Q: The target is a putative 3-methyladenine DNA glycosylase from Synechococcales.

Target sequence: MPALSLETLHRPAAAVAPDLVGCLLVRRHRQQLRWGVIVETEAYCQSEPACHGHRRRSPGNEPLFGAPGHFYIYTSYGVHQCCNVVTDRPDWASGVLLRALDLPLGVPHERRAAGPGLLCRCLGIDRSFDGRLVTDSAAGLWLTGRPPALAAAMASGALDLRHGQRIGISRGQELAWRWYLGASRSVSRRAPGDQRPHPAHCWSSAKLLEP

Starting minibinder: MNREEFDEKIKEALELLYRLFFKYEKEGKEEGIEEAIDMFEKVDELSGAPDGGEEVDKIIEELRKLLK

Backbone model:
């Protein structure tokens, strides 16, 4: 898999978020690898009211103000984890929430990682990865770039990137800062009128394993 | 209701949803897993709608029935 350049994360969250769709999120636990293709992302930044840190920088949101290319992981409602990638620049709250993965190898249910909490559960992501560099494979959680075949299909328009409103926010709803891979059946929520693709006409990460 | 009360309802719904999801996963009930995921999606959406407490209550009630 191609390496993800940290320099690509030195951009505003709304520029990075669509570019992370199609990238891999990889988890190593002991000697077992689990991975999925990121199929849904959301952007947040300090200038808008839905962002952590919009009103106040705190110890709890400190990583969001740090150097780009690190994870920001927090517990939501005391129940599950949300995994974010820090972007832009130091001292400016900016990040991309990872909302869904397309899991490989015919996982019994294609939507097992459809949602930020389910995503973290599926990969065993917890707060021990908070603040870690997103490209450090030795740490056991990391990102890679888009696989070449998927990157080509997205660039040609064969697999379209769609966007819409962010989910679960009470302010800033006018920003269309959620992106997803339209052909994936593993997206957590589609825009109104956008129906889940038929299994015969969808894209899945299983295609990355074909010769 | 106030924000703190609403957030406690969302927390309860999520806790019950994870219990139901794990139950169906252990039992191999694929249709049940899909139902649970649809409910996760709905709760996620409602978490941003502070006037959605009544709808969250209905989800909690349904989850309690499914877990009996």
């Amino acid at each position: 898999m191609p390496a993800l350049s940290l320099e690509t994360l030195h951009r505003p969250a709304a520029a990075v978020a669509p570019d992370l769709v199609g990238c891999l999120l990889v988890r190593r636990h002991r000697q077992q690898l689990r991975w999925g293709v990121i199929v849904e992302t959301e952007a947040y930044c300090q200038s808008e009211p839905a962002c952590h840190g919009h009103r106040r920088r705190s110890p709890g949101n400190e990583p969001l103000f740090g150097a780009p290319g690190h994870f920001y992981i927090y517990t939501s409602y005391g129940v599950h984890q949300c995994c974010n990638v820090v972007t832009d620049r130091p001292d400016w709250a900016s990040g991309v929430l990872l909302r869904a993965l397309d899991l490989p190898l015919g996982v019994p249910h294609e939507r097992r990682a459809a949602g930020p909490g389910l995503l973290c559960r599926c990969l065993g992501i917890d707060r021990s990865f908070d603040g870690r560099l997103v490209t450090d494979s030795a740490a056991g959680l990391w990102l890679t770039g888009r696989p070449p075949a998927l990157a080509a299909a997205m660039a040609s328009g064969a697999l379209d990137l769609r966007h819409g409103q962010r989910i679960g926010i009470s302010r800033g709803q006018e920003l269309a800062w959620r992106w997803y891979l339209g052909a994936s059946r593993s997206v957590s929520r589609r825009a109104p009128g956008d129906q889940r693709p038929h299994p015969a006409h969808c894209w899945s990460s299983a295609k990355l394993l074909e010769p | 209701m106030n924000r703190e009360e609403f957030d406690e309802k969302i927390k309860e719904a999520l806790e019950l949803l994870y219990r139901l999801f794990f139950k169906y996963e252990k039992e191999g009930k694929e249709e049940g897993i899909e139902e649970a995921i649809d409910m996760f999606e709905k709760v996620d959406e409602l978490s941003g709608a502070p006037d959605g407490g009544e709808e969250v209550d209905k989800i909690i009630e349904e989850l309690r029935k499914l877990l009996k």

A: All structures and effects discussed here are computational predictions, judged at the binding interface, rather than measurements.

Q: With the starting binder as the reference, would a candidate carrying G48→L outcompete it for the target?

A: No, it is predicted to lose badly. G48, in the binder's second helix, only grazes target G168, I169 and S170. Leucine rests against G168 and I169, but binder D44 loses its salt bridge to target R99, and binder Y18 leaves target V79. There may be too little room for a side chain.

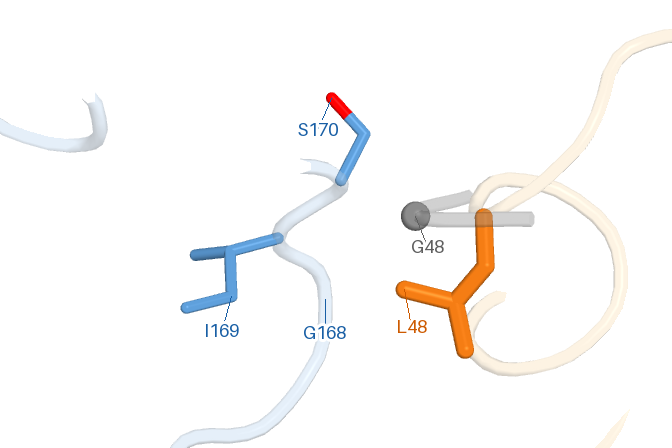
G48→L is shown with the old residue in gray, the new in orange, and target G168, I169 and S170 in blue. Only one of the repeated predictions is pictured each time, with dashes for its possible hydrogen bonds; the discussion ignores those that don't recur across predictions.

Q: Compare L14→F with the reference: which should bind more tightly?

A: Neither; they look equivalent in the predictions, so the reference stays. In the first helix, phenylalanine covers target Y77, V79 and H80 as leucine does, although binder Y18 loses contact with V79.

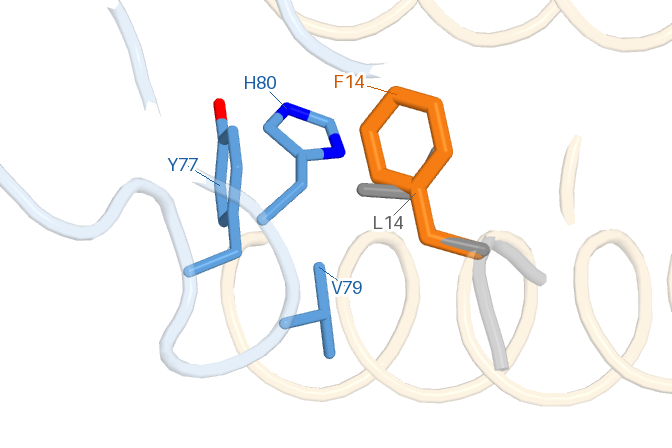
L14→F is shown with target Y77, V79 and H80.

Q: Is D44→Y expected to bind less or more avidly than the reference?

A: Less avidly. Aspartate, in the second helix, pairs with target R99 and lies against I167. Tyrosine meets target H80 and P116 instead, which apparently cannot replace the charge pair.

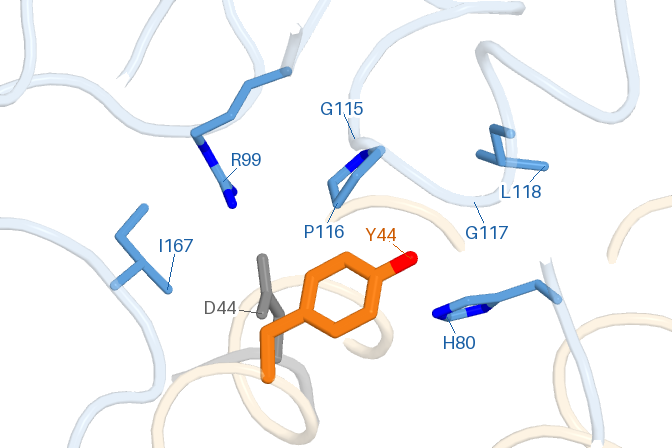
D44→Y is shown with target H80, R99, P116 and I167.

Q: Would L14→M outcompete the reference?

A: No, it is predicted to lose. Methionine keeps target V79 and H80 but gives up Y77. Binder Y18 also leaves V79, but that happens harmlessly with phenylalanine, so the missing Y77 contact is the likelier cause.

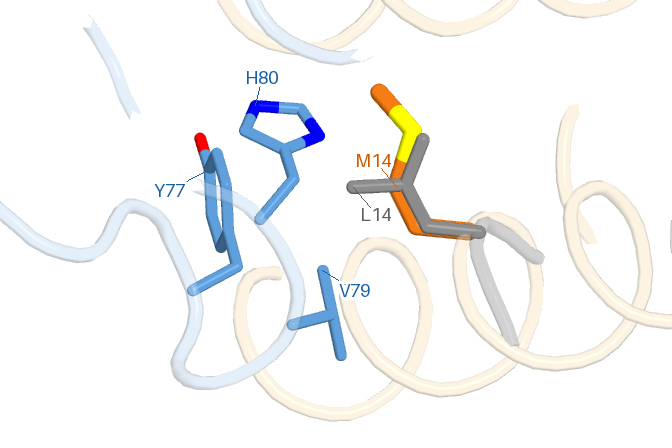
L14→M is shown with target Y77, V79 and H80.

Q: Which should bind more tightly, K11→L or the reference?

A: The reference, by a wide predicted margin. Lysine, in the first helix, only brushes target Y77 and V79. Leucine settles on both, while binder F40 gains target H80 and binder E41 pairs with target R99. These added contacts do not explain the loss.

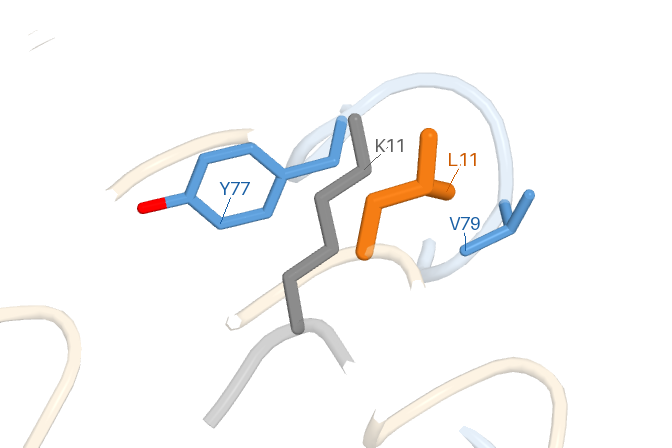
K11→L is shown with target Y77 and V79.

Q: Does D44→H bind less or more avidly in the predictions?

A: Less avidly. Histidine skims target H80, I167 and G168 and makes no salt bridge to R99. As with tyrosine, removing the negative charge seems costly.

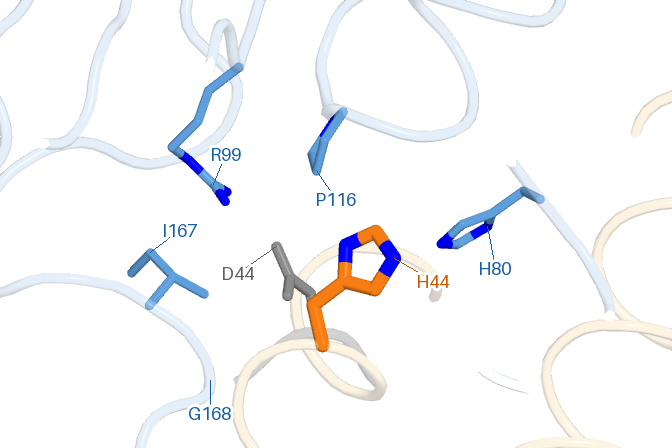
D44→H is shown with target H80, R99, I167 and G168.

Q: Would I37→D beat the reference to the target?

A: No, it is expected to lose. Isoleucine, in the second helix, leans on target H109 and R111. Aspartate forms salt bridges with target R111 and R196, and binder Y18 and F21 gain contacts. However, binder E34 and D38 lose their bridges to R111, and binder F40 leaves target L118. The new acid may simply compete with its neighbours.

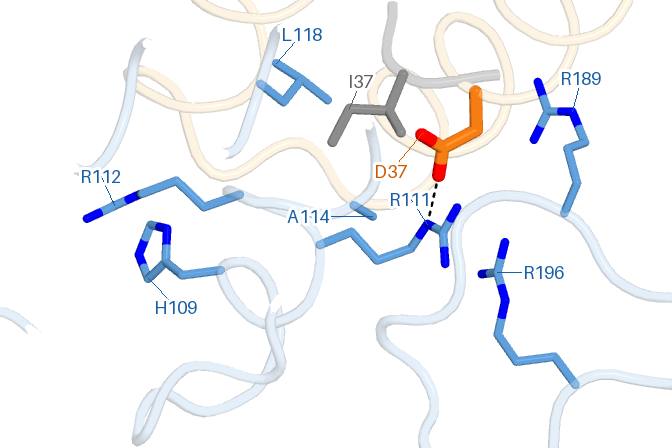
I37→D is shown with target H109, R111, L118 and R196.

Q: Compare G48→V with the reference: which should hold more tightly?

A: The reference is predicted to, by far. Valine presses on target G168 and I169, which glycine hardly reaches. Binder F21 and E30 gain contacts with target R112 and H109, respectively, but crowding at the target loop plausibly outweighs them.

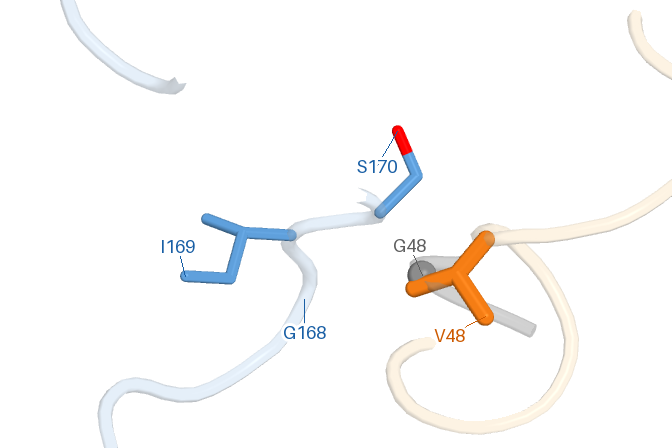
G48→V is shown with target G168, I169 and S170.

Q: Should P50→T bind less or more avidly?

A: About equally, as modelled, and the mutation is not kept. Neither residue makes a lasting target contact from this binder loop.

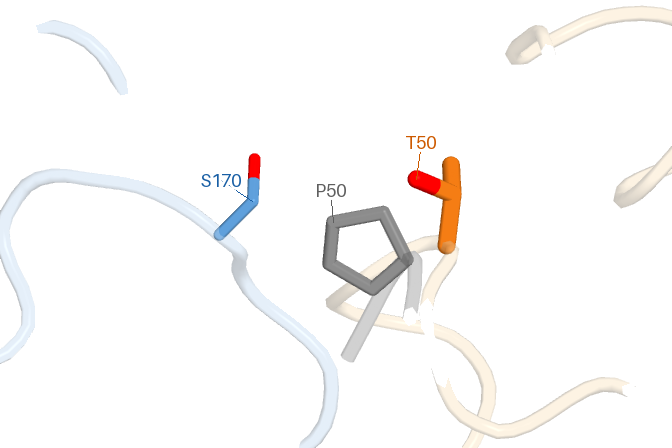
P50→T is shown with target S170.

Q: Would the E34→Y candidate outcompete the reference?

A: No, it is predicted to fall behind. Glutamate, in the second helix, hydrogen-bonds to target H109 and pairs with R111 and R196. Tyrosine lies against target P108 and R111 and hydrogen-bonds to the P108 backbone, apparently a poor trade in such a positively charged patch.

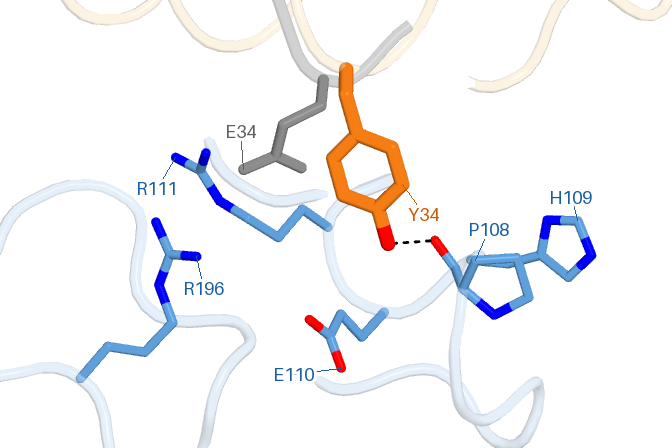
E34→Y is shown with target P108, H109, R111 and R196.

Q: Between F22→P and the reference, which should bind more tightly?

A: F22→P is predicted to, and it becomes the reference. Phenylalanine, in the first helix, rests on target R121, which proline scarcely meets. That reduced contact does not explain the gain. Proline tends to disrupt helices and might reshape this one locally, but that is conjecture.

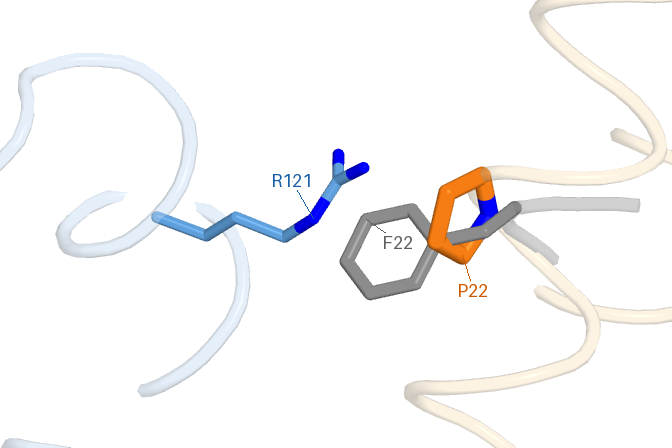
F22→P is shown with target R121.

Q: Is K11→M expected to bind less or more avidly than this new reference?

A: Far less avidly. Methionine turns lysine's glancing contact with target Y77 into close packing. Both hydrophobic replacements fare badly, suggesting that lysine's charge or polarity matters in a way the contacts do not show.

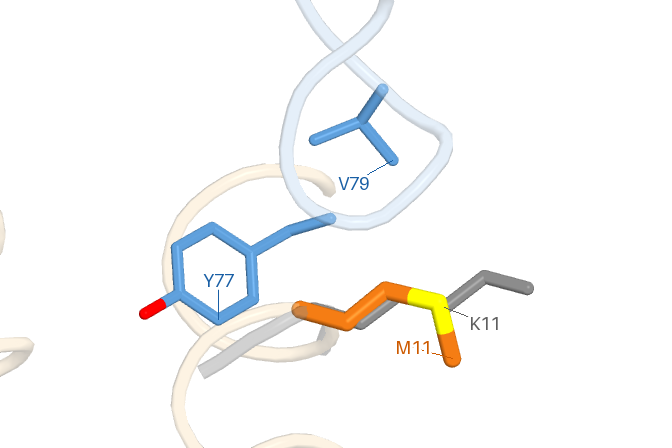
K11→M is shown with target Y77 and V79.

Q: With binder P22 in place, would G48→V outcompete the reference?

A: No, it is again predicted to lose heavily. Valine presses against target G168, I169 and S170. Binder D44 loses target R99, binder Y18 loses target V79, and binder E34 approaches the like-charged target E110. The R99 bridge survives in the earlier valine candidate, so bulk at position 48 is the more consistent explanation.

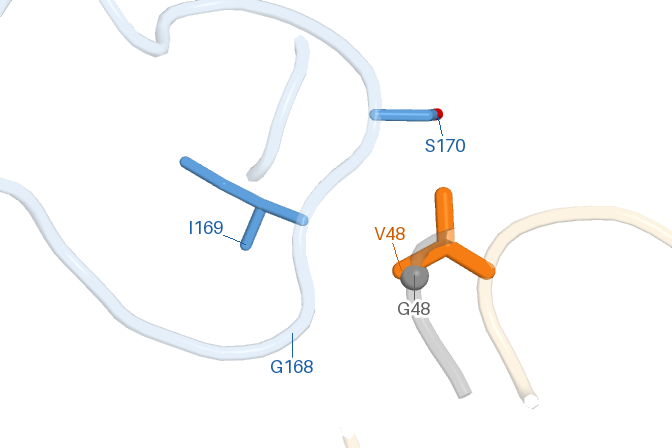
G48→V is shown with target G168, I169 and S170.

Q: Which should be the tighter binder, E30→M or the reference?

A: The reference, according to the predictions. Both residues touch target P108 from the second helix, but with methionine, binder E41 loses its bridge to target R111 and binder E34 nears target E110. The cost may come through these neighbouring charges.

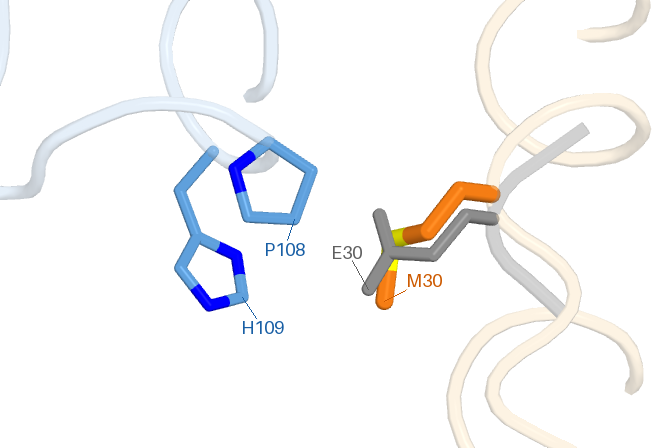
E30→M is shown with target P108 and H109.

Q: Should K42→I bind less or more avidly?

A: Far less avidly, as computed. Lysine, in the second helix, only grazes target R189. The candidate cannot be placed reliably on the target, so its contacts offer no explanation.

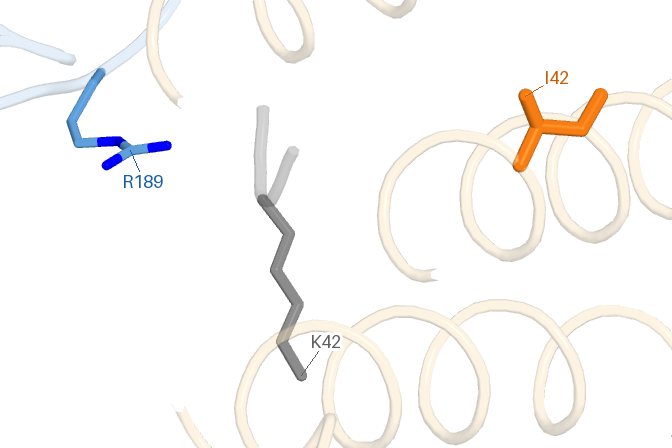
K42→I is laid onto the earlier design's pose, with target R189.

Q: Would Y18→E outcompete the reference?

A: No, it is predicted to lose by a long way. Tyrosine, in the first helix, lies against target V79, H80 and R121 and hydrogen-bonds to H80. With glutamate, no dependable binding arrangement emerges, which suggests that the ring serves as an anchor.

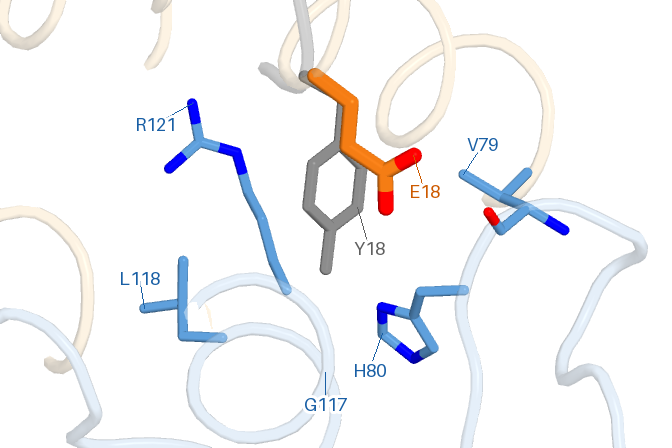
Y18→E is laid onto the earlier design's pose, with target V79, H80 and R121.

Q: Compare S47→F with the reference: which should bind more tightly?

A: The reference, by a large predicted margin. Serine, in the second helix, tucks against target Y77. Phenylalanine may be too large here, although the candidate's placement is too uncertain to show a clash.

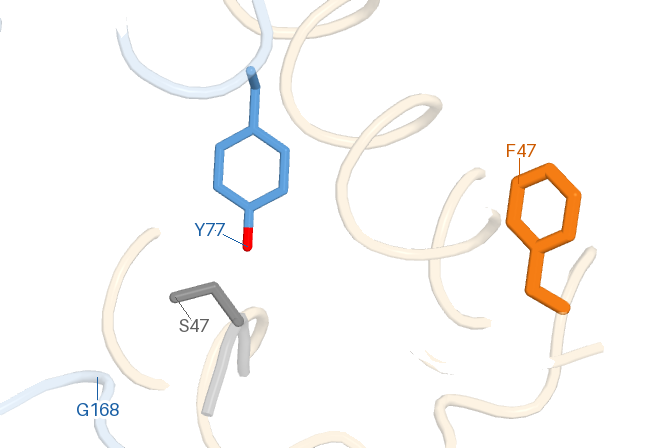
S47→F is laid onto the earlier design's pose, with target Y77 and G168.

Q: Is E41→D expected to bind less or more avidly?

A: More avidly, and it becomes the reference. Glutamate, in the second helix, pairs with target R111 and makes a backbone hydrogen bond to target R189. Aspartate instead sits against R189 and forms a salt bridge with it. The shorter acid may fit that arginine better, while binder E34 and D38 still engage R111.

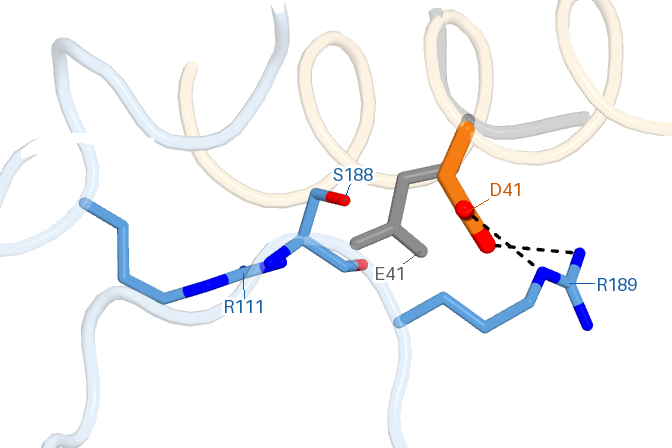
E41→D is shown with target R111, S188 and R189.

Q: Which design comes out best overall?

A: The one carrying F22→P and E41→D. It is predicted to bind better than the starting binder, and its interface is modelled with confidence.

Final sequence: MNREEFDEKIKEALELLYRLFPKYEKEGKEEGIEEAIDMFDKVDELSGAPDGGEEVDKIIEELRKLLK

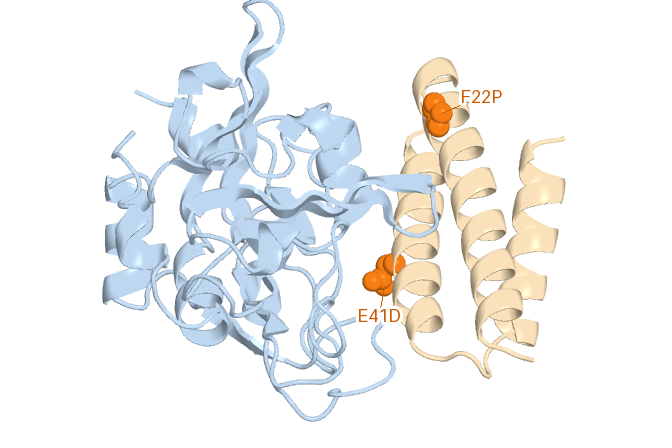
The final complex is shown with the target in pale blue, the binder in pale orange, and the side chains from F22→P and E41→D as orange spheres.

Q: What does this target want from a binder?

A: The predictions favor hydrophobic and aromatic packing from the first helix. Binder L14 and Y18 cover the target patch of Y77, V79 and H80, supported by binder D7, I10 and E15. Position 14 accepts leucine or phenylalanine but does worse with methionine. Binder F21, I37 and F40 gather around target L118, and proline is preferred to phenylalanine at binder position 22, for unclear reasons.

They also favor well-placed acids facing the target's arginines: binder E25 with R121, E30 with R112, E34 with R111 and R196, D38 with R111, D41 and E45 with R189, and D44 with R99. Reach appears to matter as well as charge, since aspartate does better than glutamate at 41.

On the binder, the predictions argue against bulk at S47 and G48, hydrophobic replacements for K11 and K42, removing the acids at 30, 34 and 44, and putting acids in place of Y18 or I37.